The target is a bacterial ester cyclase.

Target sequence: MVDDVEHDVVGYPTGPLRGKTAARGFYDALFADLSGEKVTTLRRYYGPDFVVDESLWEGTAPGAPFGIPGHGRNLSFRLLHVFEMAPDGQIKRENVWLDFASILQQLNAPQTN

Starting minibinder sequence: MTKAEKAFEKLVKKYPGRNFPGLVAFAIASRLAVKEGLNDEEAIELAKLAAKHFDKSGPNFKKDWKEVIFDN

Folding the sequences together gives this model.
Amino acid sequence: MVDDVEHDVVGYPTGPLRGKTAARGFYDALFADLSGEKVTTLRRYYGPDFVVDESLWEGTAPGAPFGIPGHGRNLSFRLLHVFEMAPDGQIKRENVWLDFASILQQLNAPQTN
Amino acid sequence: MTKAEKAFEKLVKKYPGRNFPGLVAFAIASRLAVKEGLNDEEAIELAKLAAKHFDKSGPNFKKDWKEVIFDN
Repeated sequence: MVDDVEHDVVGYPTGPLRGKTAARGFYDALFADLSGEKVTTLRRYYGPDFVVDESLWEGTAPGAPFGIPGHGRNLSFRLLHVFEMAPDGQIKRENVWLDFASILQQLNAPQTN
Repeated sequence: MTKAEKAFEKLVKKYPGRNFPGLVAFAIASRLAVKEGLNDEEAIELAKLAAKHFDKSGPNFKKDWKEVIFDN
């Protein structure tokens, strides 16, 4: 990522983050809340200075991903990434679209056991 | 061999036995494409070769994401 990268997670209440330090902090916090991840690419589209990637994330939520208590539950959601590339081949903007409705349903569901 | 195929061989030699799921494989390919002077079509070819080879789920996803995306 470039130093002034835009990190834009759509559906996240804080809005876009600016700068490599803020973007790293987002992933440090998120990765502490998730475990056992398996990421599967569903579709990917390439442009000259961008990529669009649709993926399935599967794993567990021992922490509170996105501020939502996970209770160690299984969690599965689709997400979309758009990377916009700088001339040196680094990421200048990361745009992420999360299935927040599905995440909320899974993590806020009545106790299953 | 195309320029992308030659660059791809360099990636494989640099990262033997590695899995780079999702966009991590793209990120390493994108930087190498610029370093090797690939044009747009060649850069996309390299990205597709890297994805086909590296893009598997692995136990190091979190570490690989941070290392590749932020540190290089």

Every structure and every effect on binding below is a computed prediction, a presumably sensible guess rather than a measurement.

## Step 1: Ala51Ile and Lys66Arg

The binder's Ala51, in helix 3, grazes target Arg44 and Tyr46, while its Lys66, in helix 4, forms a salt bridge with target Asp28 and rests on Phe31. What do Ala51Ile and Lys66Arg do?

Prediction: The pair is predicted to be very harmful, so the starting design remains the running best. The variant cannot be placed reliably on the target, which leaves the responsible mutation unknown.

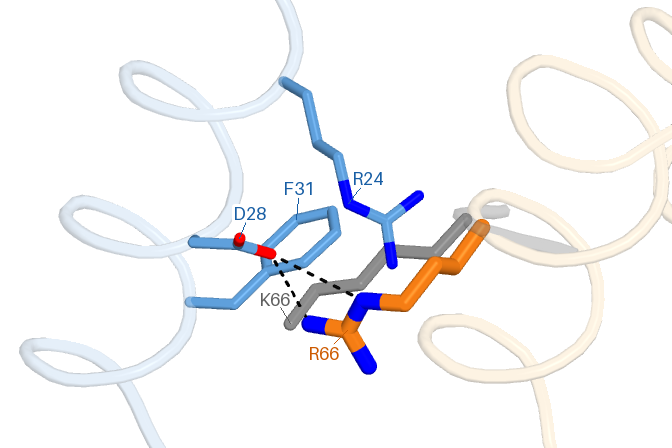
Lys66Arg beside target Arg24, Asp28 and Phe31, with the old side chain in gray, the new one in orange and target residues in blue. Here and below, any dashes link polar atoms that lie close in one sampled model; the text counts only contacts that most of the models share.

## Step 2: Phe26Asn and Ile44Val

Binder Phe26, in helix 2, sits against target Tyr46, Val51 and Met85, and binder Ile44, in helix 3, against target Tyr46 and Gly47. How do Phe26Asn and Ile44Val fare?

Prediction: This variant is expected to be a weaker binder and is dropped. Val44 keeps the same partners, but Asn26 reaches only target Val51. A small polar side chain probably covers this hydrophobic patch poorly.

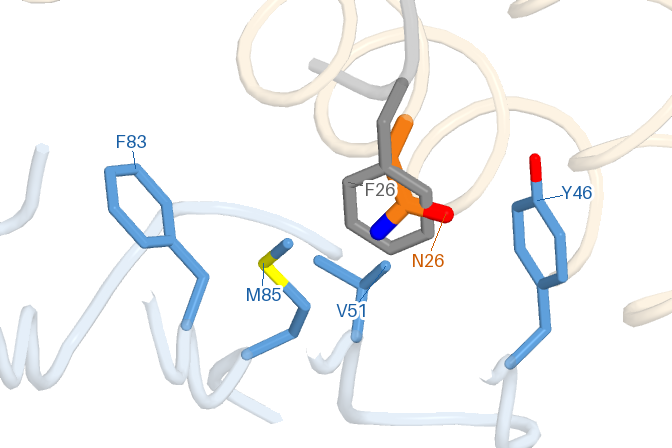
Phe26Asn with target Tyr46, Val51, Phe83 and Met85.

## Step 3: Ile44Gln and Trp65Asn

In helix 4, the binder's Trp65 nestles among target Tyr27, Phe31 and Phe83. What if Trp65Asn is combined with Ile44Gln, at the position touching target Tyr46 and Gly47?

Prediction: The design is predicted to bind far worse and is discarded. No dependable bound arrangement emerges. Taking a large ring out of an aromatic cluster is a plausible cause, though Ile44Gln may contribute.

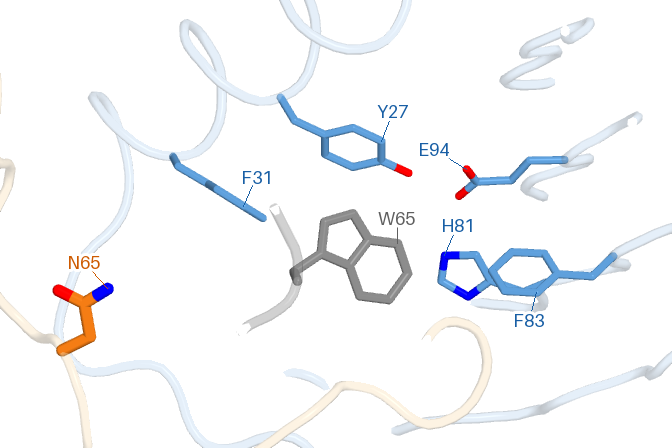
Trp65Asn, laid onto the earlier design's pose, with target Tyr27, Phe31 and Phe83.

## Step 4: Lys62Arg and Ile69Gln

Binder Lys62 pairs with target Glu37, leans on Phe31 and hydrogen bonds to the backbone of Phe31 and Leu34. Binder Ile69, also in helix 4, touches target Met1, Phe83 and Ile91, with a backbone hydrogen bond to Met1. What follows from Lys62Arg and Ile69Gln?

Prediction: Together they are predicted to be neutral, and the running best stands. Arg62, still long and positive, reproduces the lysine's interactions. Of the isoleucine's contacts, Gln69 retains only packing with target Met1, but a new hydrogen bond to target Glu94 may compensate.

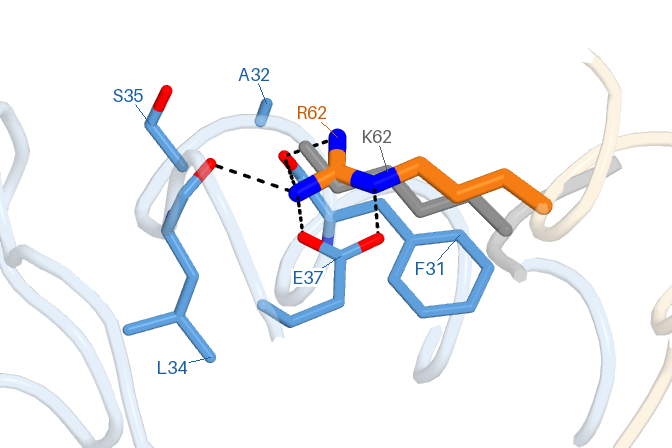
Lys62Arg with target Phe31, Leu34 and Glu37.

## Step 5: Ala47Phe and Phe70Ala

The binder's Ala47, in helix 3, touches target Tyr46. Its Phe70, in helix 4, lies across target Met1, Lys20, Ala23, Arg24 and Tyr27. What happens with Ala47Phe and Phe70Ala?

Prediction: The swap is predicted to be harmless, though it is not adopted. Phe47 contacts target Tyr46 and Pro48, while Ala70 has only a backbone hydrogen bond to target Arg24. Packing gained at one site may offset packing lost at the other.

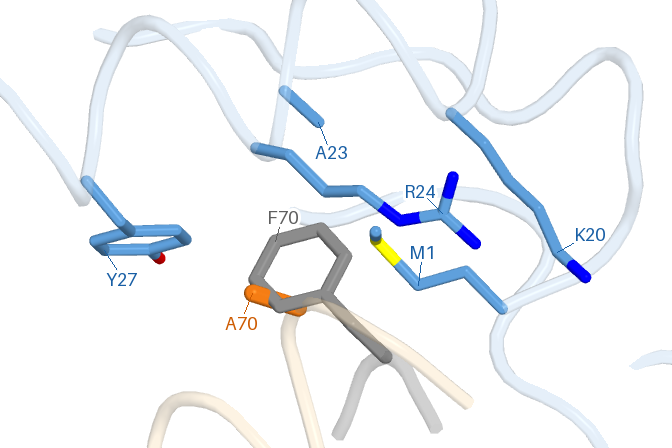
Phe70Ala with target Met1, Lys20, Ala23, Arg24 and Tyr27.

## Step 6: Phe26Tyr

Phe26Tyr adds a hydroxyl to the binder ring that covers target Tyr46, Val51 and Met85. Does it matter?

Prediction: The mutation is predicted to be beneficial and enters the running best. Tyr26 touches the same residues, so the contacts do not explain the gain. Perhaps tyrosine preserves the hydrophobic packing while offering a more polar edge.

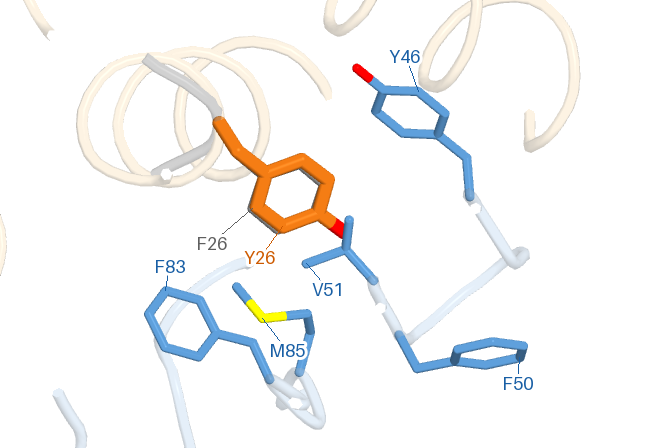
Phe26Tyr with target Tyr46, Phe50, Val51 and Met85.

## Step 7: Ile44Lys and Lys48Arg

Binder Ile44 and Lys48, both in helix 3, now lean on target Tyr46. What is the effect of Ile44Lys with Lys48Arg?

Prediction: A much weaker binder is expected, so neither is kept. Arg48 stays on target Tyr46, but Lys44 lies against Gly47 and Pro48 instead, and binder Gly22 loses its backbone hydrogen bond to target Arg44. A charge at position 44 may be a poor substitute for hydrophobic cover on the tyrosine.

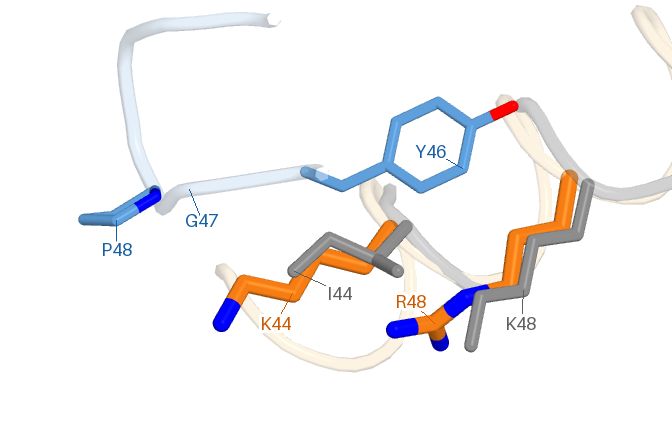
Ile44Lys and Lys48Arg with target Tyr46, Gly47 and Pro48.

## Step 8: Ala47Thr and Phe70Met

Binder Ala47 still meets target Tyr46, and binder Phe70 spans target Met1 and the helix from Lys20 to Tyr27. How about Ala47Thr and Phe70Met?

Prediction: These mutations are predicted to be strongly deleterious and are left behind. Thr47 keeps target Tyr46, while Met70 holds target Met1, Arg24 and Tyr27 but loses Lys20 and Ala23. Since alanine at 70 is tolerated alongside Phe47, the missing ring alone is an incomplete explanation. Polar, branched threonine may suit helix 3 poorly.

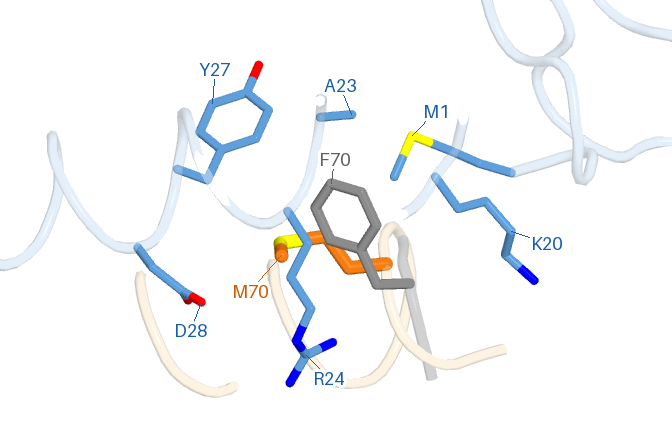
Phe70Met with target Met1, Lys20, Ala23, Arg24 and Tyr27.

## Step 9: Glu41Asp and Val68Tyr

Neither binder Glu41, in helix 3, nor Val68, in helix 4, makes lasting contact with the target. What do Glu41Asp and Val68Tyr change?

Prediction: The variant is predicted to bind better, and both mutations carry forward. The new residues also lack steady contacts, but binder Arg31 gains a salt bridge to target Asp88, a hydrogen bond to its backbone and packing against Gly89. The benefit seems indirect and cannot be assigned to either mutation.

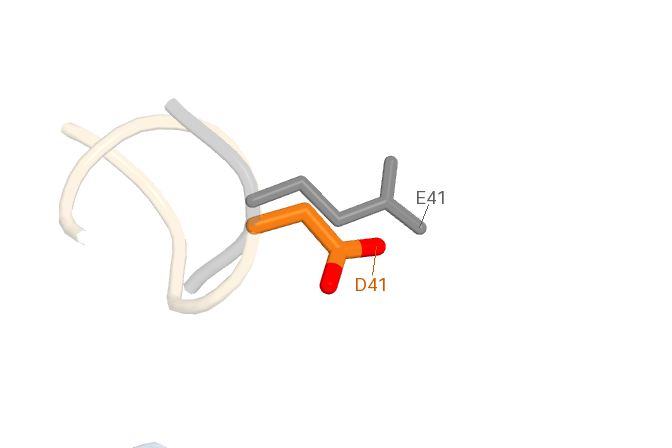
Glu41Asp, with no target residue near enough to draw.

## Step 10: Pro21Asp and Trp65Phe

Pro21, in a binder loop, only brushes target Val39, whereas binder Trp65 contacts target Tyr27, Phe31, His81 and Phe83. Where do Pro21Asp and Trp65Phe lead?

Prediction: The combination is predicted to be harmful, leaving the running best unchanged. Asp21 remains peripheral. Phe65 keeps target Tyr27 and Phe31 but loses His81 and Phe83, suggesting that the smaller ring cannot span the cluster.

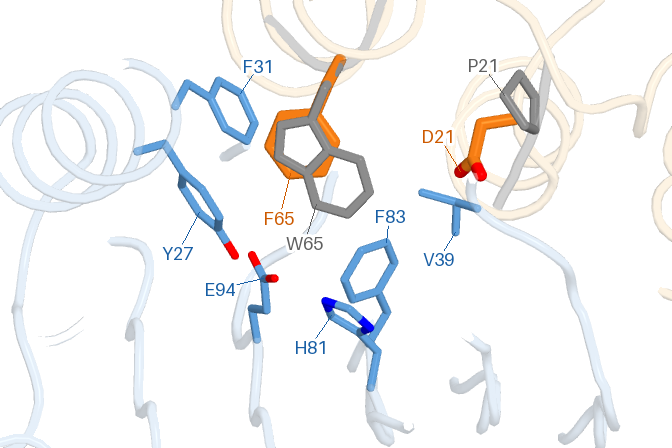
Trp65Phe and Pro21Asp with target Tyr27, Phe31, Val39, His81 and Phe83.

## Step 11: Pro21Asp

What does Pro21Asp do alone, at the binder loop position that skims target Val39?

Prediction: It is predicted to be neutral and is not retained. Like the proline, Asp21 hardly reaches target Val39. This points to Trp65Phe as the likely source of the harm in step 10.

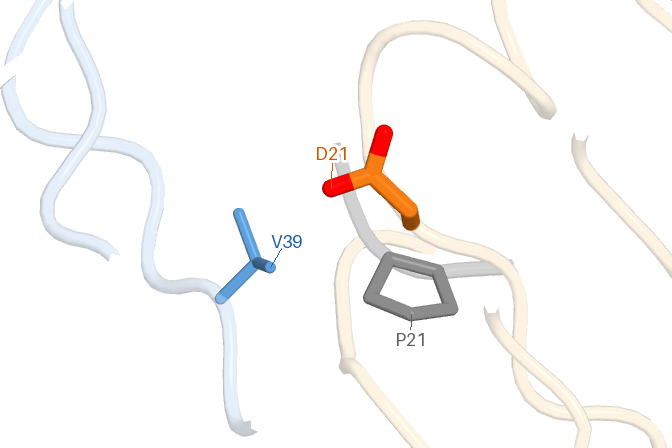
Pro21Asp with target Val39.

## Step 12: Leu23Met and Phe61Asn

Binder Leu23, in helix 2, sits on the target strand residues Val51, Asp53, His81 and Phe83. Binder Phe61, in helix 4, covers target Phe31, Glu37 and Val39. How does the design respond to Leu23Met and Phe61Asn?

Prediction: It is predicted to bind worse, so both are set aside. Met23 keeps the leucine's partners, but Asn61 has no lasting hold on the target. Lost aromatic packing at 61 is the likelier cause.

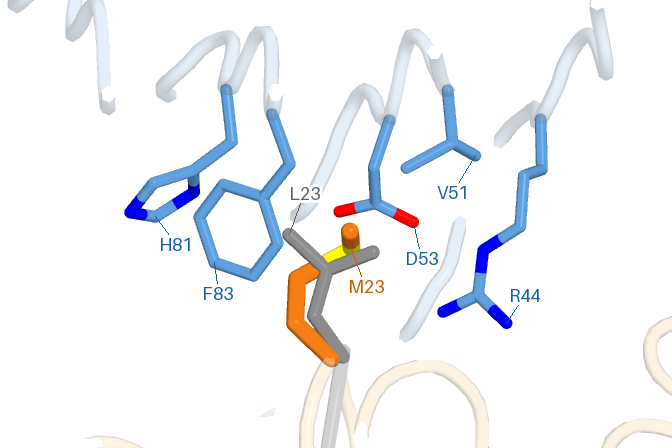
Leu23Met with target Val51, Asp53, His81 and Phe83.

## Step 13: Arg31Ala and Lys62Ile

The binder's Arg31, in helix 2, forms a salt bridge with target Asp88 and touches Gly89 and Gln90. Its Lys62 engages target Glu37 and the backbone of Phe31 and Leu34. What comes of Arg31Ala and Lys62Ile?

Prediction: The result is expected to be a far weaker binder and goes no further. Ala31 scarcely meets the target loop, and Ile62 merely rests on target Phe31. Neither side chain can form salt bridges or hydrogen bonds, which probably accounts for the drop.

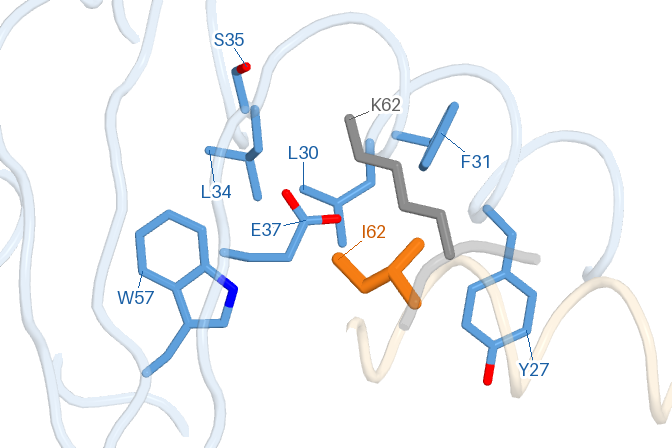
Lys62Ile with target Phe31, Leu34 and Glu37.

## Step 14: Leu23Pro and Asp55Glu

Asp55, in a binder loop, hydrogen bonds to target Thr41 and pairs with Arg44. What if Asp55Glu comes with Leu23Pro, at the position covering target Val51, Asp53, His81 and Phe83?

Prediction: The pair is predicted to be highly deleterious and is rejected. Pro23 touches only target Phe83 and may distort helix 2. Glu55 keeps the aspartate's bonds but brings its negative charge close to target Asp53. Lost packing and repulsion could both contribute.

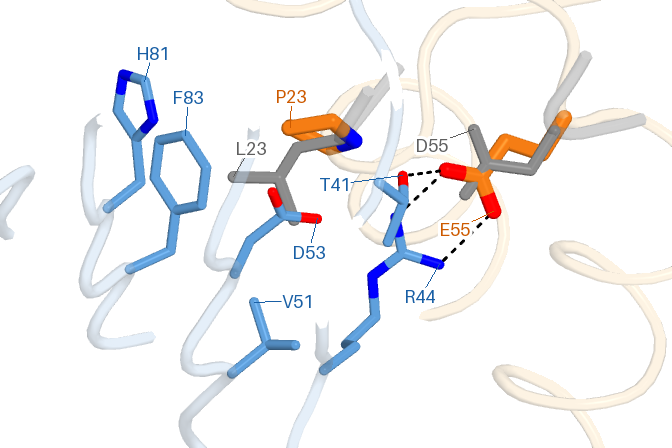
Leu23Pro and Asp55Glu with target Thr41, Arg44, Asp53 and Phe83.

## Step 15: Thr2Ser and Lys66Tyr

Binder Thr2 lies in a loop without a regular target partner, while binder Lys66 pairs with target Asp28 and touches Phe31. How do Thr2Ser and Lys66Tyr turn out?

Prediction: They are predicted to be helpful, and both join the running best. Tyr66 lies against target Arg24, Tyr27 and Phe31, and hydrogen bonds to the Asp28 side chain and the backbone of Tyr27 and Asp28. This broader fit plausibly outweighs the lost salt bridge, although Lys66Tyr is not tested alone.

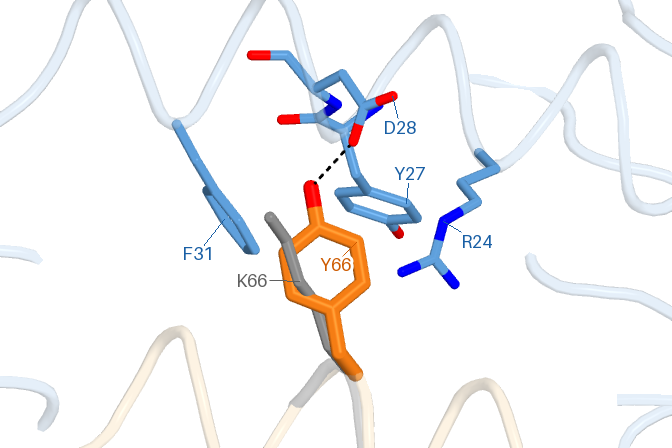
Lys66Tyr with target Arg24, Tyr27, Asp28 and Phe31.

## Step 16: Phe61Tyr

The ring of binder Phe61 rests on target Phe31, Glu37 and Val39. What does the added hydroxyl of Phe61Tyr do?

Prediction: The variant is predicted to bind about as well, and Phe61 stays. Tyr61 keeps target Glu37 and Val39 but loses Phe31, and binder Asp55 loses its hydrogen bond to target Thr41. Apparently either ring supplies enough packing.

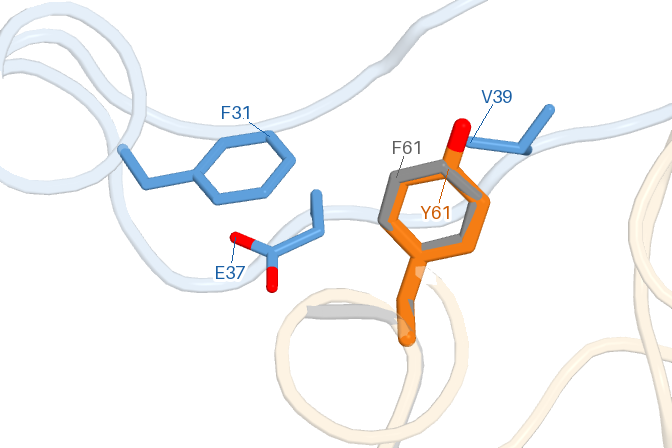
Phe61Tyr with target Phe31, Glu37 and Val39.

## Step 17: Leu23Phe and Ile69Leu

Binder Leu23 fits against target Val51, Asp53, His81 and Phe83, and binder Ile69 against target Met1, Phe83 and Ile91. What about Leu23Phe with Ile69Leu?

Prediction: This design is predicted to bind much worse, so the running best holds. Phe23 loses target Val51. Leu69 trades target Phe83 and Ile91 for Tyr27 and gives up the backbone hydrogen bond to Met1. Gln69 has similar losses in the neutral step 4, so the bulky ring at 23 may be the problem, though leucine also lacks glutamine's bond to target Glu94.

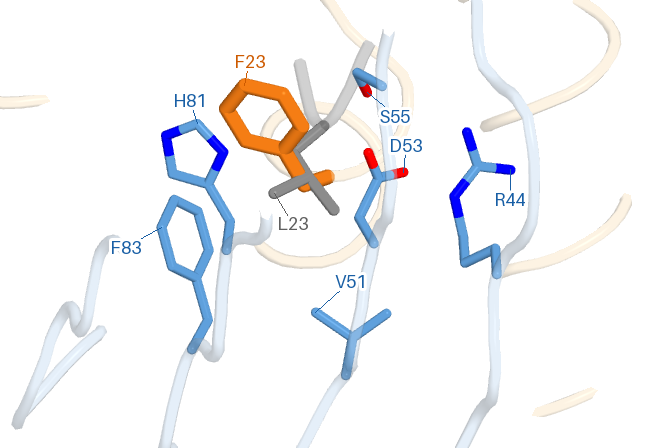
Leu23Phe with target Val51, Asp53, His81 and Phe83.

## Step 18: Asp55Leu

Binder Asp55 bonds to target Thr41 and Arg44. What happens when Asp55Leu makes this position hydrophobic?

Prediction: The mutation is predicted to be deleterious and is not kept. Leu55 finds no steady partner, presumably because the hydrogen bond and salt bridge depend on the carboxylate.

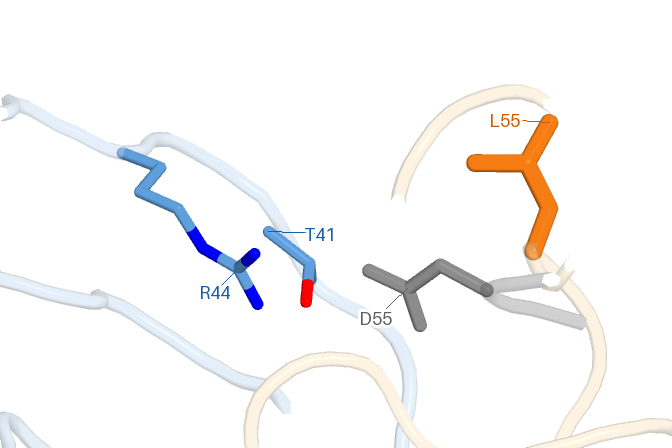
Asp55Leu with target Thr41 and Arg44.

## Step 19: Lys62Pro

From helix 4, binder Lys62 reaches target Glu37 and the backbone of Phe31 and Leu34. How does Lys62Pro fare?

Prediction: A weaker binder is expected, and the lysine stays. Pro62 makes no persistent target contact, and binder Arg31 loses its bonds to target Asp88. A new salt bridge from binder Glu67 to target Arg24 seems not to compensate. Proline removes the positive charge and may also bend the helix.

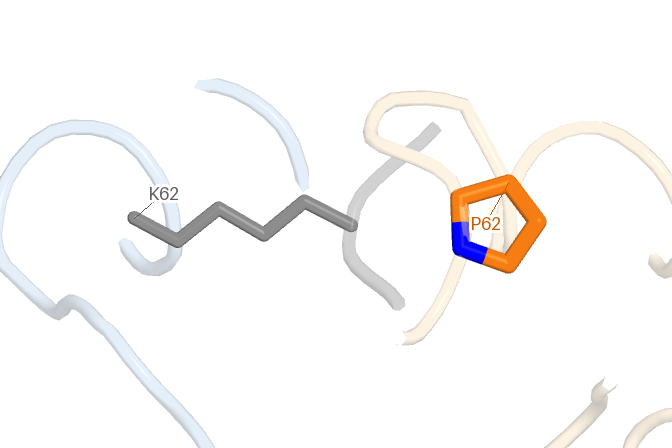
Lys62Pro, with the old binder laid onto the new pose and no target residue near enough to draw.

## What this target wants from a binder

The overall best is the design from step 15, carrying Thr2Ser, Phe26Tyr, Glu41Asp, Lys66Tyr and Val68Tyr. It is predicted to bind far better than the start, with a confidently modelled interface.

Final sequence: MSKAEKAFEKLVKKYPGRNFPGLVAYAIASRLAVKEGLNDDEAIELAKLAAKHFDKSGPNFKKDWYEYIFDN

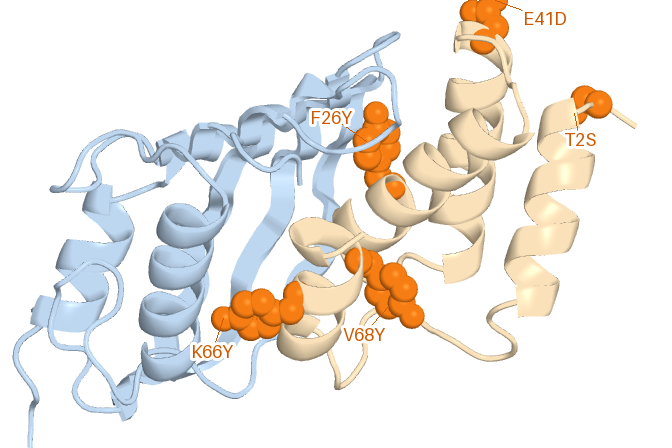
The final complex, with the target in pale blue, the binder in pale orange and side chains that differ from the start as orange spheres.

The predictions favor large aromatic side chains on the binder's helix 4: tryptophan at 65 to span target Tyr27, Phe31 and Phe83, tyrosine at 66 along the target helix, and phenylalanine or tyrosine at 61. On helix 2, they favor leucine at 23 against the target's strands and tyrosine at 26 over target Tyr46, Val51 and Met85. Binder Ile44 adds hydrophobic cover on target Tyr46.

Around this core, the predictions favor matched charges: binder Arg31 for target Asp88, binder Asp55 for target Arg44, and lysine or arginine at binder position 62 for target Glu37. Binder Ile69 and Phe70 pack broadly, but each can be replaced in one combination without a predicted cost.

The predictions argue against shrinking the rings at binder positions 26, 61 and 65, removing the paired charges, or putting proline into the contacting helices. Every variant replacing binder Leu23 or Ile44 is also predicted to bind worse. Much of this is inferred from paired mutations, so the firmest preferences are those tested singly: tyrosine over phenylalanine at 26, aspartate over leucine at 55, and lysine over proline at 62.